The site on this Bacillales protein, a negative regulator of the defective prophage PBSX genes, posed a mixed chemical problem. A binder had to satisfy the backbone hydrogen-bonding groups of an exposed strand, cover hydrophobic side chains on that strand and a nearby helix, and accommodate the charged residues around them.

The target sequence: MLSKRLKMLRGNKRQEDVAKEIGVSRATYGHYEIGRTEPDNETLKKLADYYHVSTDYLLGRTNDEKPIHVAFSHGSDPLTKEEEEFLERQLEEFRSWRKKFAQKSSETEN

The starting design, an 88-residue minibinder: SSTVRSIFRVIYTFANPKSTEEDVKQKMRRVLGLPDDERKVEELLAILEKYRGDMEAKVQKDGNPLLVFKSKAAFLRIMRELMLVLAQ

Predicted structure:
């Protein structure tokens, strides 16, 4: 899990550039990405900080990256947890509605 | 896991001036679960491009990401359009 997530997070960046930022050789960083060597705790923390994710995410203990907070330029309070949850419920309602439409269309064509 | 929080990650990547278009598409595929849905990826990108002027990616003093929208109304409009594509 770690090697796969490191490779994905690096994207188009060079392995050399990442290695320099976290204080290891390019070869050592390359070994992390292919799963040959595991980073120690200090290096894992540096990778998490560099990629702006939690160590739990790197280790595959969660699928959630570090949370991103939402704010507004003009006068409104920051987005609350309750407002985030409301948006999630709306998305689920849209998905339920689309599923219902898809089923109805199939029944009509039969 | 939260699809709304995943949408925030995509918007943040898009609003980051250092991100390439491919960075944004890879983020969409990974965090929204769209590895083979290029039509949906392109539709989402078109929505983000339409509203580029309404969003800004910042990094706070503590290193935490902050996604800033021009207004709450703009944010809600953008979110509705993105969520409707994702619900298709």
């Amino acid at each position: 899990m770690l090697s796969k997530r490191l490779k994905m997070l690096r994207g188009n960046k060079r392995q050399e550039d990442v290695a320099k930022e976290i204080g290891v050789s390019r070869a050592t960083y390359g070994h992390y990405e292919i799963g040959r060597t595991e980073p120690d705790n200090e290096t894992l923390k540096k990778l998490a900080d560099y990629y702006h994710v939690s160590t739990d995410y790197l280790l595959g203990r969660t699928n959630d990256e570090k949370p991103i907070h939402v704010a507004f330029s003009h006068g409104s309070d920051p987005l609350t947890k309750e407002e985030e949850e409301f948006l999630e419920r709306q998305l689920e309602e849209f998905r339920s509605w689309r599923k219902k439409f898809a089923q109805k269309s199939s029944e009509t064509e039969n | 896991s939260s699809t709304v929080r995943s949408i925030f990650r995509v918007i943040y990547t898009f609003a980051n001036p250092k991100s390439t278009e491919e960075d944004v598409k890879q983020k969409m595929r990974r965090v929204l679960g769209l590895p083979d849905d290029e039509r949906k990826v392109e539709e989402l990108l078109a929505i983000l491009e339409k509203y580029r002027g309404d969003m800004e990616a910042k990094v706070q003093k503590d290193g935490n990401p902050l996604l800033v929208f021009k207004s709450k109304a703009a944010f809600l409009r953008i979110m509705r359009e993105l969520m409707l594509v994702l619900a298709q």

The structures were all modeled rather than measured, so every effect on binding is a prediction drawn from them. Each round made replacements in the template, meaning the best design so far. Target residues are identified as such, and all others belong to the binder.

## Round 1: P65R, F69M, K72R

In the binder's second strand, P65 rested on target I68, while F69 covered target V70 and F72 and paired its backbone with target A71 and S73. K72, in helix 4, touched target F72 and S76 and formed a salt bridge with target E83.

Together, P65R, F69M and K72R probably impaired binding severely, and the template stood. No reliable complex emerged. Losing proline's rigidity and the aromatic ring may have unsettled the strand, but no single replacement could be blamed.

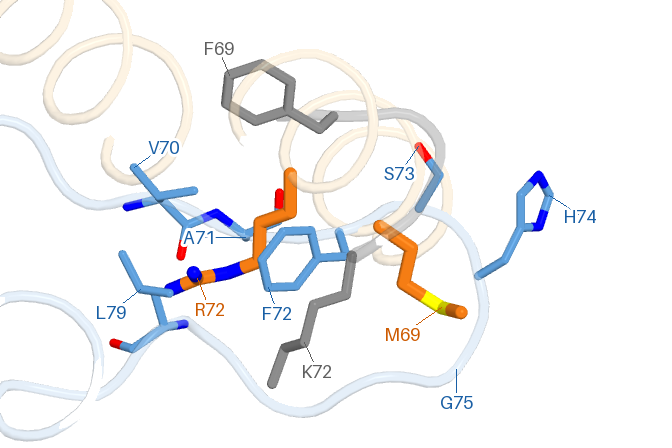
F69M and K72R laid onto the template's pose near target V70, F72 and L79, with old side chains gray, new ones orange and target residues blue. The close-ups each come from a single predicted structure, whose polar contacts are dashed; only those that persist from model to model count as bonds in the text.

## Round 2: V68K

V68, in the same strand, lay against target F72. V68K probably left the binder holding the target about as tightly, and it was not kept.

The lysine reached target F72 and S73, and P65 gained backbone pairing with target H69, while L66 lost target A71. Lysine's long hydrocarbon stem presumably stood in for valine.

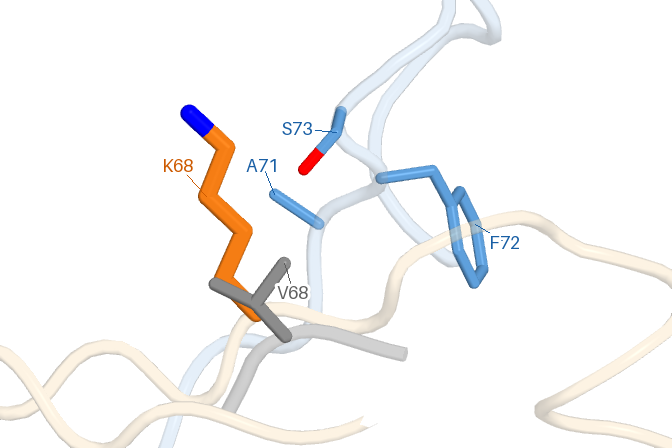
V68K beside target A71, F72 and S73.

## Round 3: Y12L, L66V, K72G

Y12 in helix 1 touched target I68, L66 in the strand touched target H69 and A71, and K72 bridged to target E83. As I read the prediction, Y12L, L66V and K72G were a large loss for binding, and they were dropped.

The binder could not be placed with confidence. All three side chains had shrunk, so lost packing, the missing charge and glycine's poor helix propensity were all plausible causes.

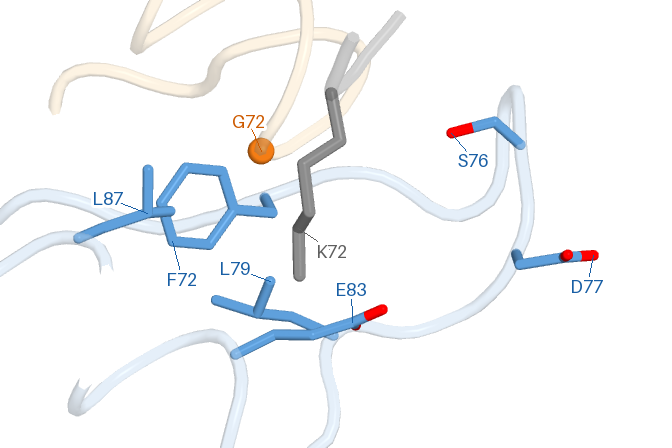
K72G near target F72, S76 and E83.

## Round 4: L67M, F69D, F75L

L67 and F69 paired with the target strand and touched its V70, while F75 in helix 4 sat among target V70, F72, L79 and L87. The model said that L67M, F69D and F75L weakened the interface, so the template remained.

There was no trustworthy pose to inspect. I suspected the cost of putting aspartate against hydrophobic side chains, although that change was not tested alone.

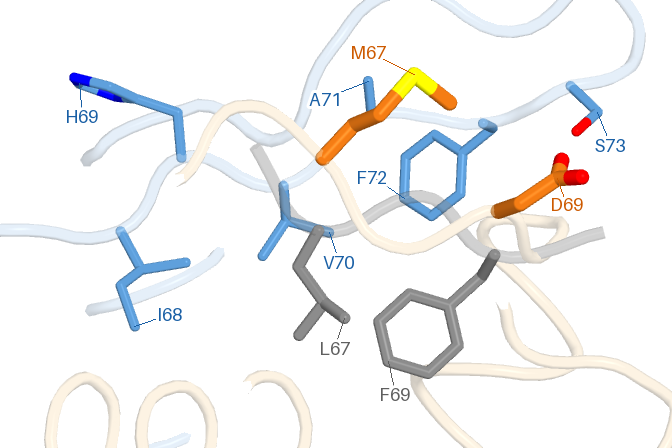
L67M and F69D laid onto the template's pose along target I68 to S73.

## Round 5: R5Q, V68K, F69Y

R5 in helix 1 formed a salt bridge with target E84 but lay close to the like charge of target K81. V68 touched target F72, and F69 touched target V70 and F72. The variant with R5Q, V68K and F69Y showed a gain in predicted affinity and became the template.

Q5 hydrogen-bonded to target E84 and the backbone of target I68, and touched target P67. K68 lay along target A71 to S73, and Y69 kept the backbone pairing and the contact with target F72. Glutamine may have relieved repulsion while preserving a polar link. V68K alone had changed little, which pointed toward the other replacements or the combination.

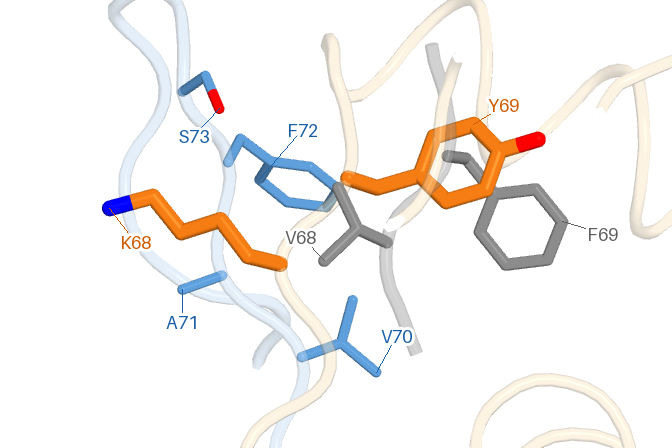
F69Y and V68K along target V70 to S73.

## Round 6: Y12P

Y12 leaned on target I68 from helix 1. With Y12P, predicted binding went down sharply, and tyrosine stayed.

No convincing bound arrangement was found. Proline lacks the amide hydrogen that a helix needs, so it probably distorted helix 1 as well as removing the ring.

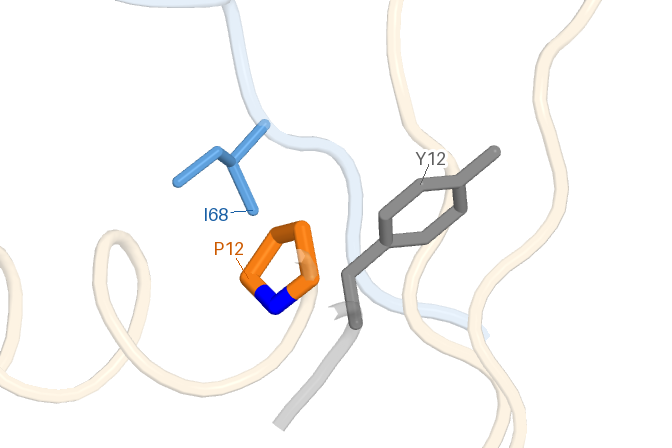
Y12P next to target I68.

## Round 7: V31T, K68Y, K72R

V31 in helix 2 grazed target E65, K68 lay along target A71 to S73, and K72 bridged to target E83. V31T, K68Y and K72R probably made little difference to binding and were not adopted.

T31 had no lasting contact, and Y68 kept lysine's partners. R72 retained the salt bridge and bonded to the backbone of target D77 and P78, while K70 lost its backbone bond to target H74. The chemistry that mattered at 68 and 72 seemed to have survived.

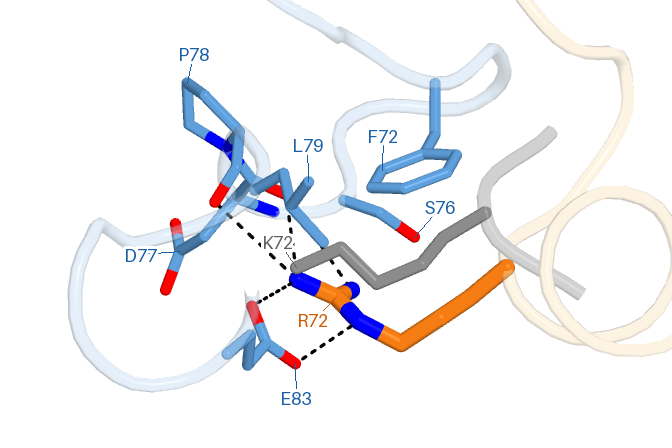
K72R among target F72, D77, P78 and E83.

## Round 8: R9D

R9 in helix 1 formed a salt bridge with target E65, bonded to the backbone of target E65 and K66, and touched target I68. R9D probably left the binder holding the target much more tightly, and this variant became the template.

Locally that was puzzling, because D9 gave up those contacts and put a like charge near target E65. In helix 2, however, D23 now packed against and hydrogen-bonded to target H52, and K27 bonded to that histidine's backbone. Aspartate may have let helix 2 settle more favorably on the target.

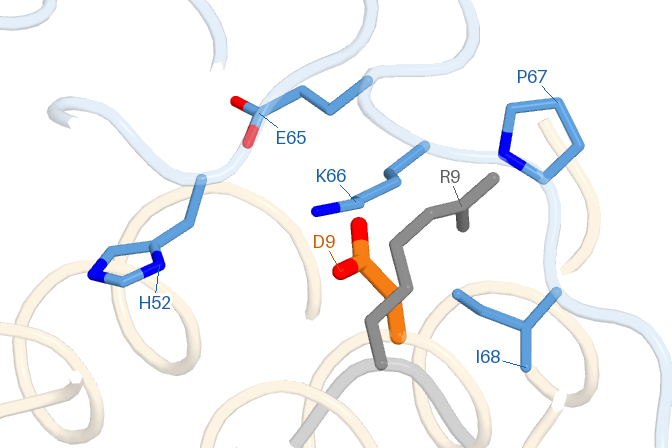
R9D with target H52, E65, K66 and I68.

## Round 9: F75W

In this template, F75 nestled against target V70 and F72. To my eye, F75W was a heavy loss for predicted binding, and phenylalanine was retained.

W75 touched target F72, L79 and L87 but left target V70. L67 also lost target V70, and L76 lost target L87. The larger ring seemed to have wedged a close-fitting hydrophobic cluster apart.

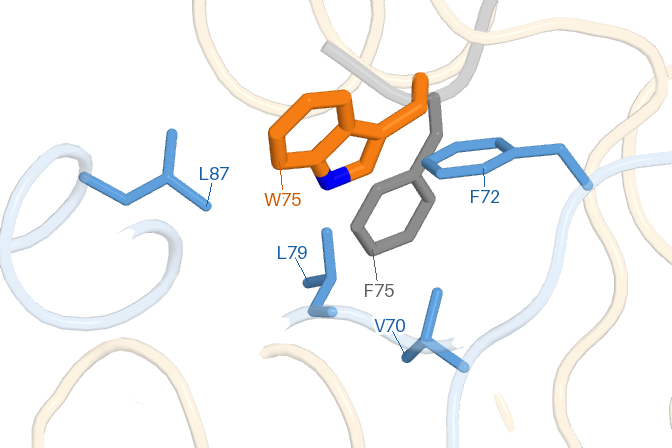
F75W among target V70, F72, L79 and L87.

## Round 10: V4I

V4, early in helix 1, touched target L87 and E88, and its backbone bonded to that glutamate. The model said that V4I left the interface about as strong, so the template was unchanged.

I4 packed against the same residues, though without the hydrogen bond. There was apparently room for an extra carbon but little reward for it.

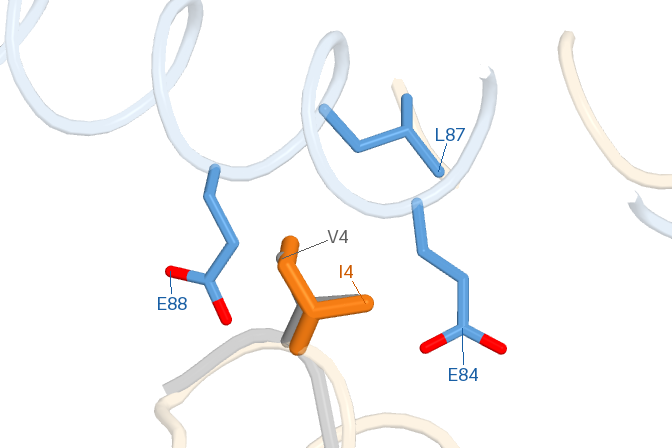
V4I beside target E84, L87 and E88.

## Round 11: V4E, F8Q, K27M

V4 touched target L87 and E88, and F8, a helical turn along, covered target I68, V70, L79 and E84. K27 linked to target H52 and E65. The variant with V4E, F8Q and K27M showed a large loss of predicted affinity and was discarded.

Its placement was too uncertain to interpret. Making two hydrophobic residues polar while removing a salt bridge offered several possible causes, which this round could not separate.

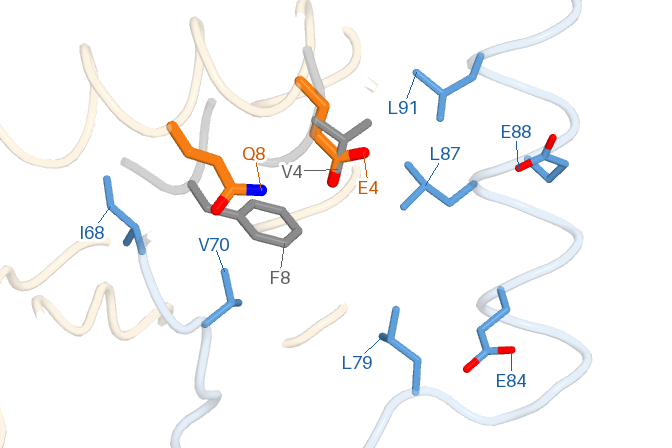
F8Q and V4E near target I68, V70, L79, L87 and E88.

## Round 12: D9S

D9 still sat near the like charge of target E65. With D9S, computed binding fell steeply, so aspartate stayed.

S9 only brushed target I68. Despite some gains elsewhere, the hydrogen bonds from D23 to target H52 and from S2 to target E88 disappeared. Simply removing arginine therefore seemed insufficient to explain round 8. The carboxylate itself may have helped position the binder, although its direct contacts did not show how.

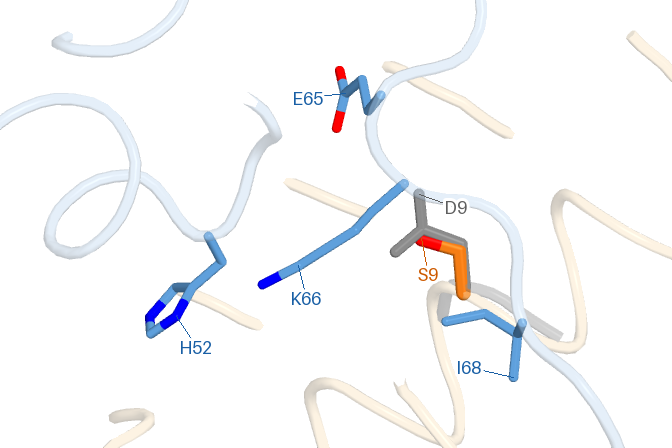
D9S with target H52, E65 and I68.

## Round 13: D9Q, Q60E, K68I, Y69F

D9 lay near target E65, and Q60 in the first strand grazed target H69. K68 touched target F72 and S73, while Y69 paired with the target strand and touched its F72. D9Q, Q60E, K68I and Y69F probably impaired binding greatly and were not carried forward.

Q9 touched target K66 and I68, E60 and I68 kept their predecessors' contacts, and F69 regained target V70. L76 and M79 both lost target L87. Given round 12, I suspected the missing aspartate, without being able to isolate it.

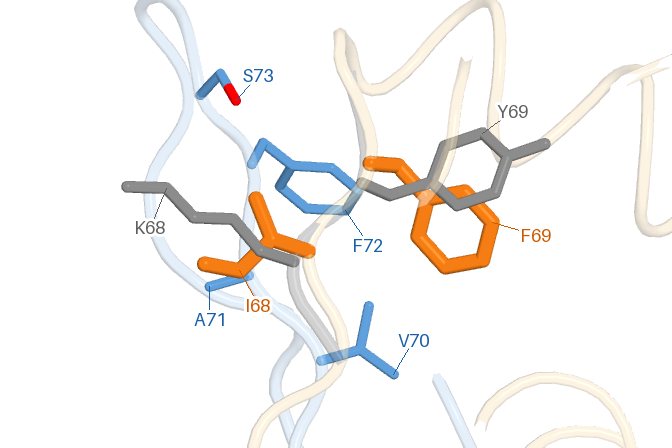
Y69F and K68I along target V70 to S73.

## Round 14: S2I, D23E, A73E

S2, in the opening loop, hydrogen-bonded to target E88, and D23 to target H52. A73 in helix 4 had no persistent partner. S2I, D23E and A73E probably left the binder holding the target far less tightly, and the template stood.

I2 merely skimmed target L91 and R95, E23 hardly met target H52, and T3 lost target L91. Isoleucine lacks serine's hydroxyl, and glutamate may have been too long for the histidine contact, so either could have contributed.

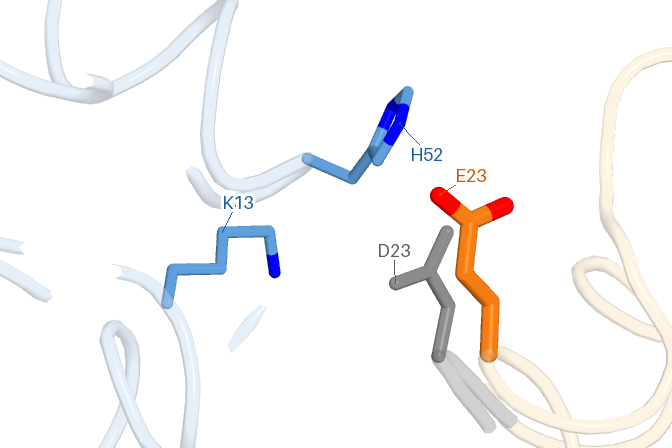
D23E near target K13 and H52.

## Round 15: T13V

T13 in helix 1 made only glancing contact with target H52. On my reading, T13V was a loss for modeled binding, and threonine was kept.

V13 packed against that histidine, and distant contacts shifted. Y69 replaced L67 against target V70, and F75 gained target L87 as L76 lost it. Valine may have nudged the whole pose, but the contacts gave no clear explanation.

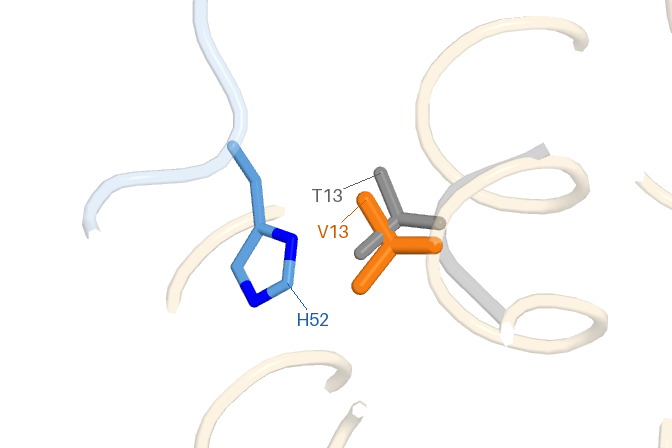
T13V beside target H52.

## Round 16: Y51H, D62N, K70E, S71T

Y51 in helix 3 and D62 in a loop had no sustained target contact. Just beyond the second strand, K70 paired its backbone with target H74, and S71 rested on the same residue. The model said that Y51H, D62N, K70E and S71T strengthened the interface, and all were adopted.

E70 made backbone bonds to target S73 as well as H74, and K68 picked up target A71. T71 lightly touched target F72 and H74, while H51 and N62 still lacked steady partners. Firmer pairing at the strand's end was a plausible reason, though the credit belonged to the set.

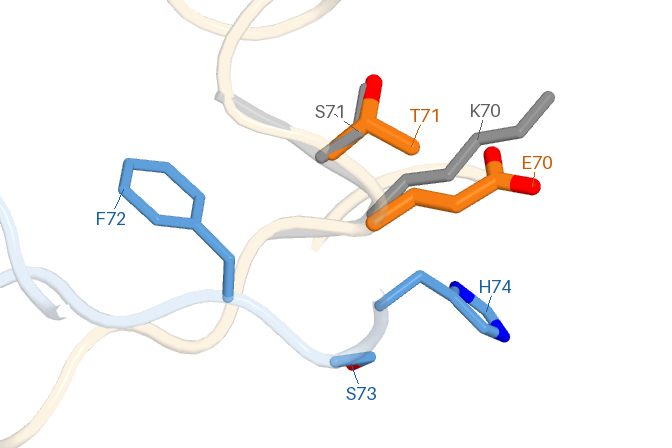
K70E and S71T beside target F72, S73 and H74.

## What this target wants

The best design came from round 16 and was predicted to bind far better than the start. It carried R5Q, R9D, Y51H, D62N, V68K, F69Y, K70E and S71T, and its interface was modeled with confidence.

The final sequence: SSTVQSIFDVIYTFANPKSTEEDVKQKMRRVLGLPDDERKVEELLAILEKHRGDMEAKVQKNGNPLLKYETKAAFLRIMRELMLVLAQ

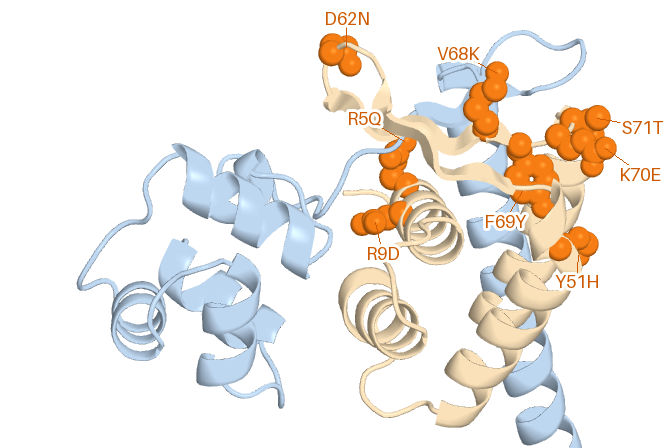
The final complex, with the target pale blue, the binder pale orange and side chains that differ from the start as orange spheres.

The predictions favored backbone pairing between binder residues 65 to 70 and target H69 to H74, with close-fitting hydrophobic side chains alongside. F8, Y12, L67, Y69 and F75 covered the patch formed by target I68, V70, F72 and L79. V4 and helix 4, including L76, M79, M83 and L84, covered the stripe of target L87, L91 and F94. Position 4 accepted valine or isoleucine, and position 68 tolerated valine, lysine or tyrosine.

Around that core, the favored designs had aspartate at 9 and well-placed polar partners: S2 for target E88, Q5 for target E84, D23 for target H52 and K13, K27 and R30 for target E65, and a positive side chain at 72 for target E83.

The predictions argued directly against arginine or serine at 9, proline at 12, valine at 13 and tryptophan at 75. Less directly, through combined replacements, they argued against making the hydrophobic core polar or removing the hydrogen bonds and salt bridges around it.